The target was molybdopterin converting factor.

Target sequence: MEIQIISFGKISEFIAHQKLEISDISNTDELKAYLETSFPLLSNMKYKLSLNKDIVQENTAISNQDTVGIMPPFSGG

Starting antibody Fv: VH: EVQLQQSGAELVKPGASVKLSCTASGFSIRFFTMHWVKQRPEKGLEWIGRIGTRSGETKYDPKFQDKATITADTSSNTAYLQLSSLTSEDTAVYYCAGQRGIVIYYWGQGTTLTVSS VL: DIQMTQSPASLSASVGETVTITCRASGNIYLNLAWYQQKQGKSPQLLVYNAAYLADGVPSRFSGSGSGTQYSLKINSLQPEDFGSYYCQHYQRTPWTFGGGTKLEIK

This is the structural model for those sequences.
């Protein structure tokens, strides 16, 4: 499946805005683990995911062509 | 520790088919996307394709789409590469490789395939 | 399909020297670039991914850099164990094409 990644703040320095082709990932919990394995800097920081502009509060299914936002910690604001 | 153990060297005749295997140990392949890579000296490393081991979804480089079939059996922890209608151009070392996150991370030891009459 | 142009194809250097190998992609690969080392008769081994991230156990004398379509691998203070072949690979989208390789030989 293919998803659109939109990165914000310091995260954009190591994760570009891009279409990302993924395999065997069907929900936001799996995506989070995949992203942290793929981009180790995420595992050392707080961040939020959004799915189609809605902040991910609980494990949510991902569909082909969904937009995933990756946002830095609140307090840096 | 993940280890990928590939089947032994093959000597086959033109026109035949061969099925190469790649068995993981130390981890279940259901946590990997499994890749196959061909190496000939004049061509370097060539990506053949991949399989999502949970979904069974495959992707191939177009130049291998009619040559190669990638399968996986999660119960035996083994991925396979089948090559059909063999010619001398298929003589190469074939690697299986495991994807960790977004990148190929683990490599098998390679299987030498020789196609000779 | 995105093609990778790797240079040089071969390189001779002495222990202690610093060398740089480059890869150019035919389209933006968004830092989705890996470098592999392959010693003669052995499997490739991952050195760098995400353009600049060292894989586990890789010495800090290796460094990757680049963005967009231009990427480099730098090896500072070459050691005897660094001689072999090096390949870049993009993983932006299938097919995941490799560069043509660089054979690094001892002078």
């Amino acid at each position: 499946m293919e998803i659109q990644i939109i990165s914000f703040g310091k995260i954009s320095e190591f994760i570009a805005h891009q279409k990302l082709e993924i395999s065997d990932i069907s929900n936001t919990d799996e995506l989070k683990a995949y992203l942290e394995t793929s981009f180790p800097l995420l595992s050392n920081m707080k961040y939020k995911l959004s799915l189609n502009k809605d902040i991910v509060q609980e494990n949510t299914a991902i569909s082909n062509q969904d937009t995933v936002g990756i946002m830095p910690p609140f307090s840096g604001g | 520790e993940v280890q990928l153990q590939q089947s032994g060297a093959e000597l086959v005749k033109p026109g035949a088919s061969v099925k190469l295997s790649c068995t993981a140990s130390g981890f279940s392949i259901r946590f990997f996307t499994m890749h196959w890579v061909k190496q000939r000296p004049e061509k370097g490393l060539e990506w053949i394709g991949r399989i999502g081991t949970r979904s069974g979804e495959t992707k191939y480089d177009p130049k291998f789409q009619d040559k190669a079939t990638i399968t996986a059996d999660t119960s035996s922890n083994t991925a396979y590469l089948q090559l059909s209608s063999l010619t001398s151009e298929d003589t190469a070392v074939y690697y299986c490789a495991g994807q960790r996150g977004i990148v190929i991370y683990y490599w098998g030891q390679g299987t030498t395939l020789t196609v000779s009459s | 399909d995105i093609q990778m142009t790797q240079s040089p194809a071969s390189l001779s250097a002495s222990v202690g020297e610093t060398v740089t190998i480059t890869c150019r992609a035919s389209g933006n690969i968004y830092l989705n670039l890996a470098w592999y080392q392959q010693k003669q008769g052995k499997s490739p081994q991952l050195l760098v991914y995400n353009a600049a991230y060292l894989a586990d156990g890789v010495p800090s004398r290796f460094s990757g850099s680049g963005s967009g379509t231009q990427y480099s691998l730098k090896i500072n203070s070459l050691q005897p164990e660094d001689f072999g072949s090096y390949y870049c690979q993009h993983y932006q989208r299938t097919p995941w094409t490799f560069g043509g390789g660089t054979k690094l030989e001892i002078k």

All structures and outcomes described here were computed, not measured.

The first design, VH Phe32Met (numbered sequentially along each chain), was predicted to be harmless. Neither side chain kept a steady hold on the target, which probably made this CDR-H1 swap easy to tolerate. The starting Fv remained the parent.

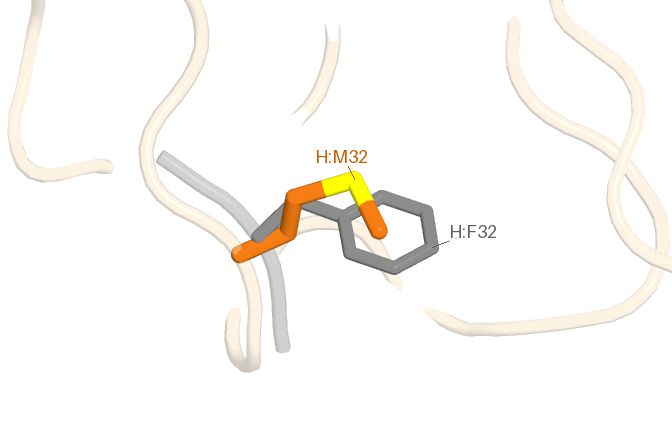
VH Phe32Met, with no target residue near enough to draw; close-ups show old side chains in gray, new ones in orange and target residues in blue. The close-ups each come from a single predicted structure, whose polar contacts are dashed; the text follows the consensus of the predictions, so the two can differ.

VH Ser55Ile was strongly disfavored by the calculation. In CDR-H2, the serine had hydrogen-bonded to target Asp24 through both backbone and side chain, whereas the edited Fv could not be placed reliably. Putting a branched hydrocarbon in place of a small hydroxyl beside a carboxylate was a plausible cause.

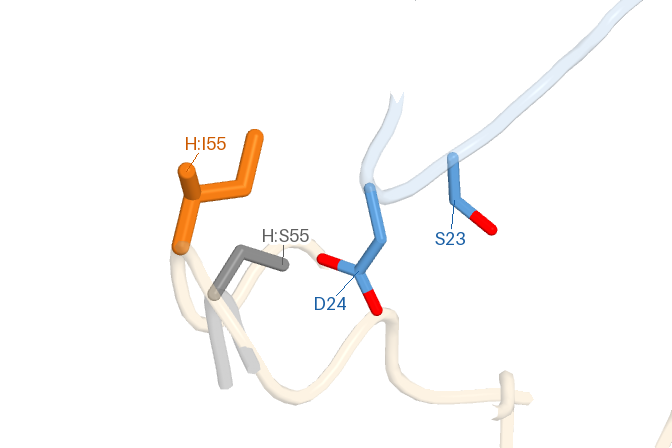
VH Ser55Ile beside target Ser23 and Asp24.

With VH Tyr105Arg, the modelled interface improved, and this design became the parent. The CDR-H3 tyrosine had made no lasting contact, but arginine hydrogen-bonded to the backbone of target Thr37. Its long, flexible hydrogen-bond donor apparently gave more than was lost when VH Arg100 stopped resting against that same threonine.

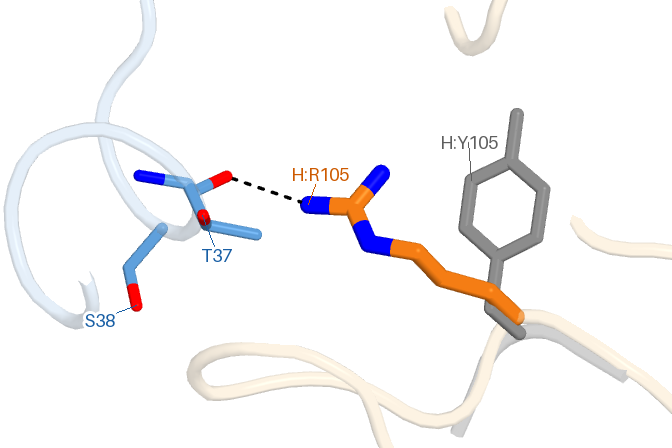
VH Tyr105Arg with target Thr37 and Ser38.

VH Thr33Ser + VH Thr53Pro + VL Thr94Ser came out far behind in the prediction. Proline, which has no amide hydrogen, lost the backbone hydrogen bond to target Asp24. VH Ser33 still only grazed target Ser23, VL Ser94 kept the hydrogen bonds to target Glu21, and VH Arg100 regained target Thr37. No single edit could be blamed.

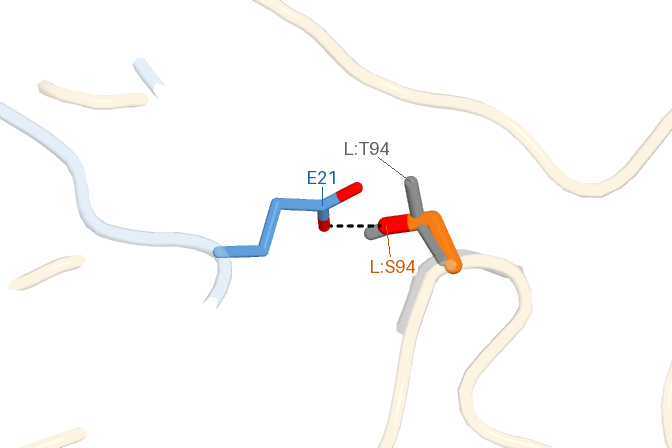
VL Thr94Ser next to target Glu21.

VH Phe32Pro + VH Arg54Phe + VH Ser55Asn was predicted to be very harmful. VH Phe54 stayed against target Asp24 but could not replace arginine's salt bridge to target Glu30. VH Asn55 lost serine's hydrogen bonds to that aspartate, and VH Pro32 lost a faint contact with it. New salt bridges (VH Arg30 to target Glu30, VH Lys59 to target Glu21) and a hydrogen bond from VH Thr33 to target Asp24 evidently did not compensate.

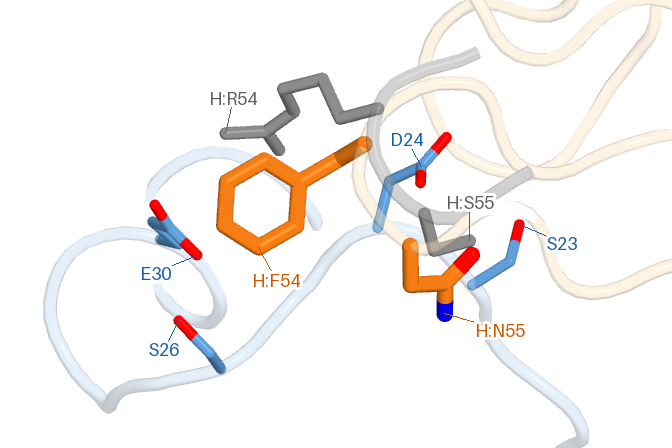
VH Arg54Phe + VH Ser55Asn among target Ser23, Asp24, Ser26 and Glu30.

The modelled interface deteriorated sharply with VL Tyr49Arg. Both residues lay against target Pro40 from this framework position, so the contacts did not explain the drop. A flat aromatic ring may suit proline better than a flexible, charged chain does.

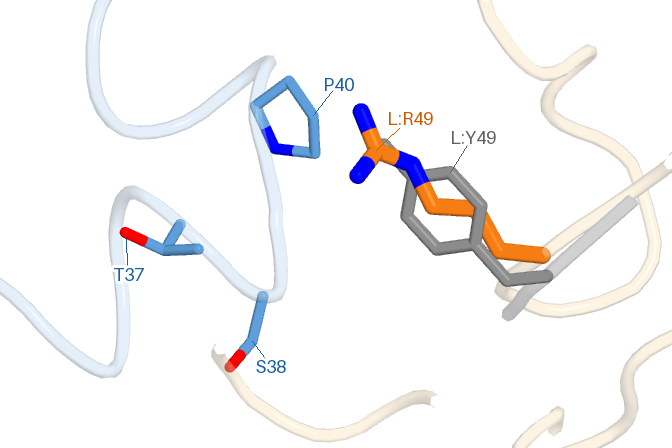
VL Tyr49Arg with target Thr37, Ser38 and Pro40.

VL Tyr30Ile was favored by the calculation and carried forward. The smaller CDR-L1 side chain kept target Ala16 but let go of target Gln18. VH Arg100 returned to target Thr37, VL Asn50 moved its hydrogen bond from the target backbone at Phe14 to Ser38, and VL Gln92 lost its bond to target Lys19. These mixed changes offered no clear reason for the gain.

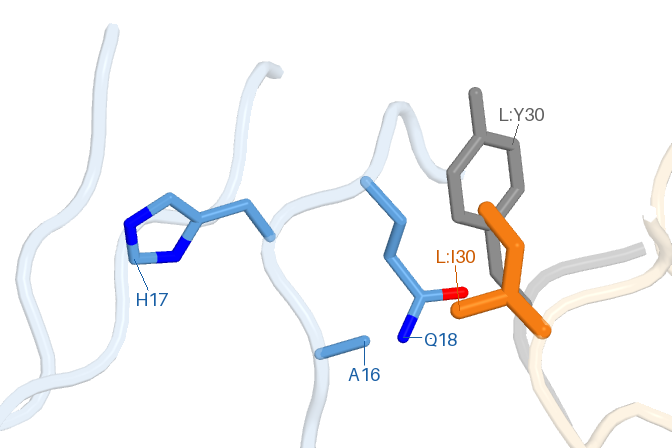
VL Tyr30Ile beside target Ala16, His17 and Gln18.

VH Arg100Leu + VH Ile102Leu + VL Ile30Tyr fell behind the new parent in the prediction. VH Leu100 still leaned on target Thr37, while VH Leu102 kept its hold on target Ser38 and added target Leu20, Tyr34 and Phe39. VL Tyr30 met target Gln18 instead of Ala16, VL Gln92 recovered target Lys19, and VL Tyr53 left target Pro40. Wider hydrophobic contact was therefore not enough, although the responsible edit was unclear.

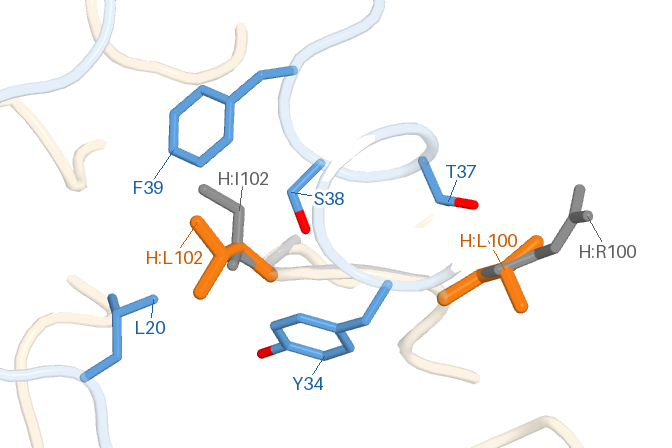
VH Arg100Leu + VH Ile102Leu with target Leu20, Tyr34, Thr37, Ser38 and Phe39.

The calculation heavily disfavored VL Asn50Lys. In CDR-L2, asparagine had hydrogen-bonded to the backbone of target Ser38 and nestled against target Phe39. With lysine, no dependable binding arrangement emerged, suggesting that a long, charged side chain fitted poorly where a short, neutral amide had sat.

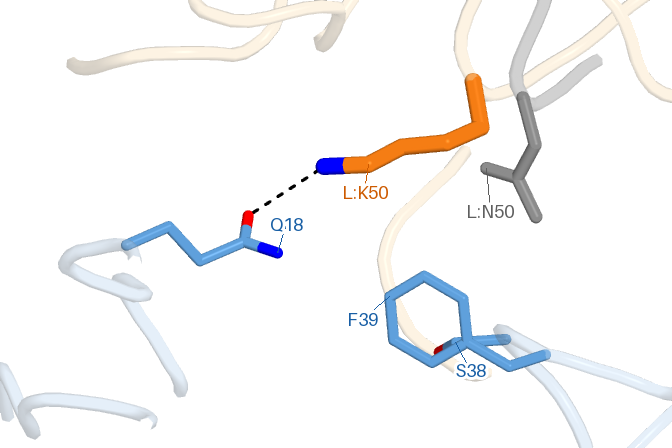
VL Asn50Lys near target Gln18, Ser38 and Phe39.

VH Gln99Glu was predicted to be harmful. Both CDR-H3 residues only brushed target Tyr34, and VL Ile30 even gained contact with target Gln18. The contacts left the loss unexplained, though an added negative charge may have been unwelcome near this acidic target surface.

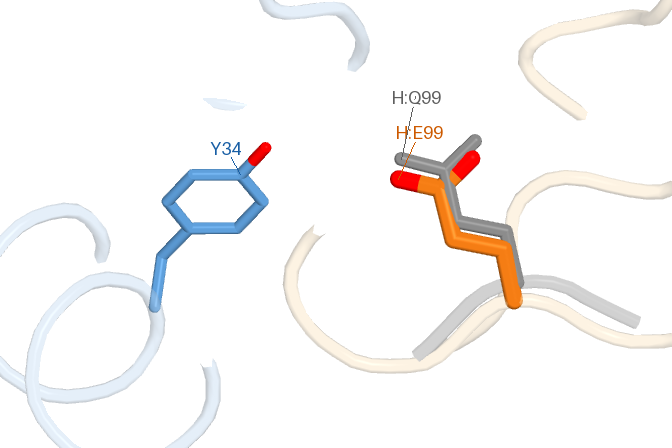
VH Gln99Glu beside target Tyr34.

VH Ser55Thr + VH Glu57Ala + VL Tyr49Pro came out far behind in the prediction. In the parent, VH Ser55 hydrogen-bonded to target Asp24, VH Glu57 skimmed target Met1, Ile22 and Ser23, and VL Tyr49 covered target Pro40. The edited complex could not be modelled with confidence. Two positions already seen to be sensitive had changed together, so either could have contributed.

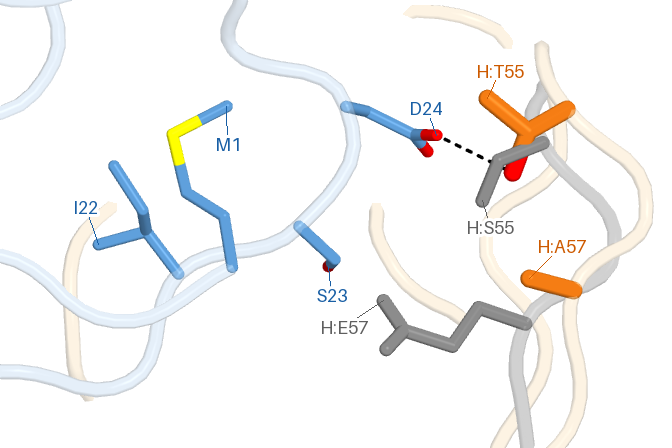
VH Ser55Thr + VH Glu57Ala with target Met1, Ile22, Ser23 and Asp24.

VH Arg100Leu + VL Ile30Tyr + VL Asn32Leu was predicted to be helpful and became the parent. VL Leu32 traded asparagine's hydrogen bond to target Gln18 for nonpolar contact with target Phe39, while VL Gln92 took up hydrogen bonds to that glutamine and the backbone of target Lys19. The restored VL Tyr30 spanned target Ala16 and Gln18, VH Leu100 only grazed target Thr37, and VL Tyr53 shifted from target Pro40 to Leu41. The first two edits had been disfavored alongside VH Ile102Leu, which pointed to leucine against phenylalanine as the likely benefit, but VL Asn32Leu was never tested alone.

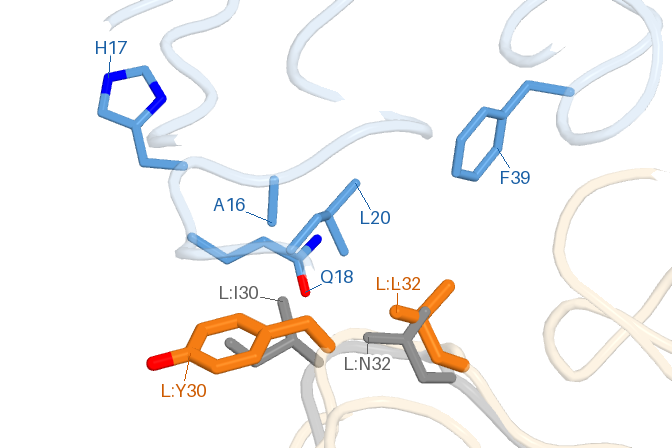
VL Ile30Tyr + VL Asn32Leu among target Ala16, His17, Gln18, Leu20 and Phe39.

VH Thr53Pro on its own came out about level in the prediction and was not kept. The backbone hydrogen bond to target Asp24 again gave way to a glancing contact. That bond seemed dispensable in this parent, so the proline alone probably did not explain its earlier triple-edit result.

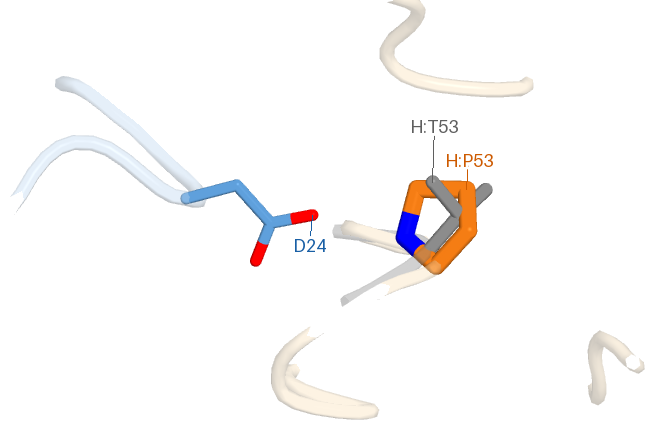
VH Thr53Pro next to target Asp24.

With VH Arg54Val, the modelled interface deteriorated. Valine still sat against target Asp24 and bonded to it through its own backbone. It lacked the reach and charge for the salt bridge to target Glu30, and also lost arginine's side-chain hydrogen bond to the aspartate's backbone. Those losses probably accounted for the decline.

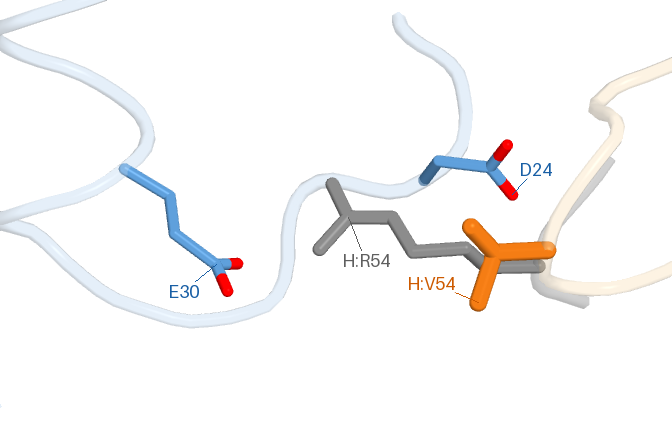
VH Arg54Val with target Asp24 and Glu30.

VH Thr33Asn + VH Arg54His + VL Leu32Val was strongly disfavored by the calculation. The original residues had, respectively, brushed target Ser23, engaged target Asp24 and Glu30, and pressed against target Phe39. The new design had no trustworthy placement. Losing the arginine and shortening the leucine may both have mattered, but their effects could not be separated.

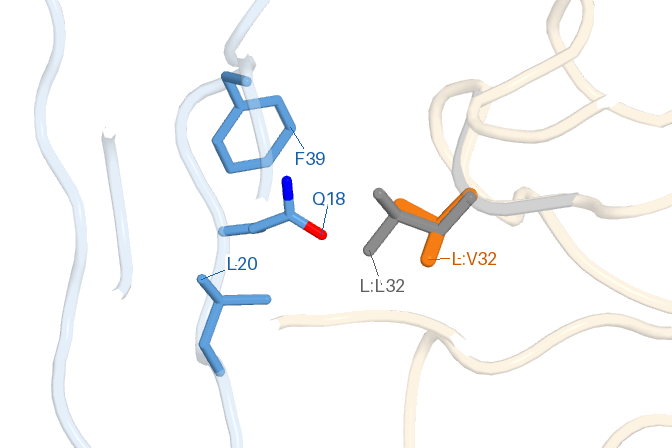
VL Leu32Val, overlaid on the parent's pose, with target Gln18, Leu20 and Phe39.

VL Tyr49Asn was predicted to be very harmful. Asparagine left target Pro40 and hydrogen-bonded to the backbone of target Ser38. VL Asn50 switched from that backbone to target Phe14, which VL Leu31 and VL Tyr53 now also touched. VL Gln92 lost its bond to target Gln18, and VL Thr94 its close fit against target Glu21. Together with the arginine result, this suggested that the tyrosine ring helped to seat VL.

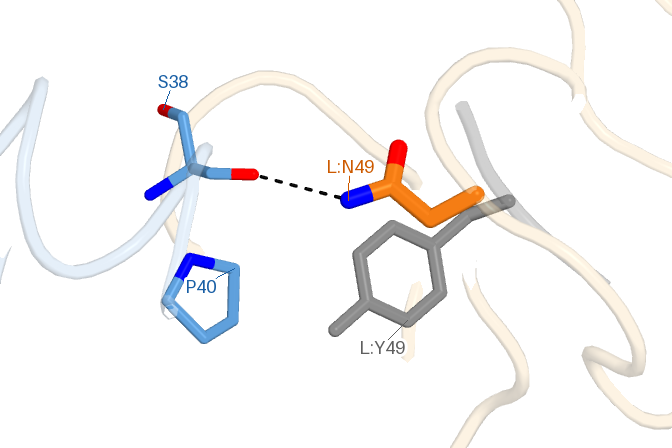
VL Tyr49Asn beside target Ser38 and Pro40.

VH Leu100Asn left the modelled interface about as good as the parent's and was not adopted. Both residues made only slight contact with target Thr37, which probably explained why polarity mattered little here.

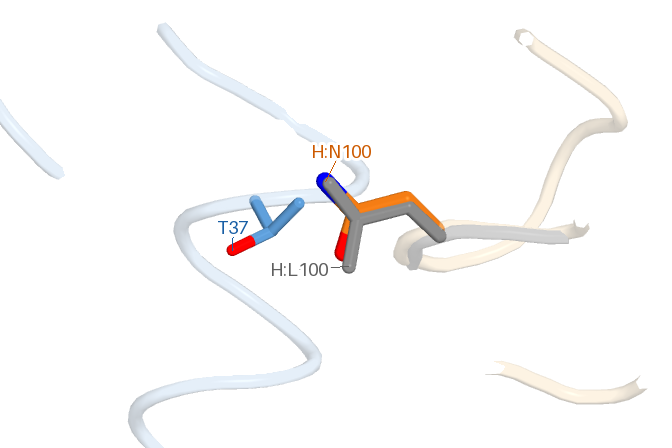
VH Leu100Asn next to target Thr37.

The best design overall carried VH Arg100Leu + VH Tyr105Arg + VL Asn32Leu, with VL position 30 back at tyrosine. It came out far ahead of the starting Fv in the prediction, and its interface was modelled with confidence.

Final design: VH: EVQLQQSGAELVKPGASVKLSCTASGFSIRFFTMHWVKQRPEKGLEWIGRIGTRSGETKYDPKFQDKATITADTSSNTAYLQLSSLTSEDTAVYYCAGQLGIVIRYWGQGTTLTVSS VL: DIQMTQSPASLSASVGETVTITCRASGNIYLLLAWYQQKQGKSPQLLVYNAAYLADGVPSRFSGSGSGTQYSLKINSLQPEDFGSYYCQHYQRTPWTFGGGTKLEIK

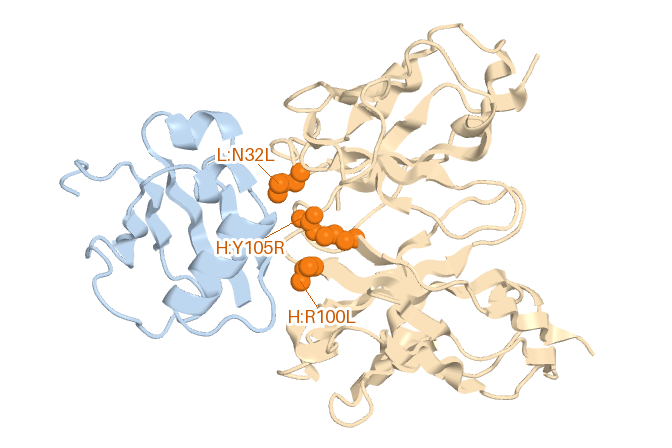
The whole final complex, with the target in pale blue, the binder in pale orange and side chains that differ from the start as orange spheres.

The predictions favored a binder that met the target's acidic residues with positive charges and hydrogen-bond donors: VH Arg54 at target Glu30 and a small VH Ser55 at target Asp24. VH Arg50, never edited, joined VL Thr94 at target Glu21. Exposed target backbone suited a long donor, VH Arg105, at Thr37 and a compact amide, VL Asn50, at Ser38. The nonpolar surface suited an aromatic VL Tyr49 on target Pro40 and, on less direct evidence, aliphatic VL Leu32 on target Phe39 and VH Ile102 against target Leu20, Tyr34 and Ser38.

VH positions 32, 53 and 100 tolerated the single edits tried, and both tyrosine and isoleucine served at VL position 30, depending on context. The calculation favored avoiding a bulky hydrophobe at VH position 55, an acid at VH position 99, lysine at VL position 50, and loss of the VH Arg54 charge or the VL Tyr49 ring.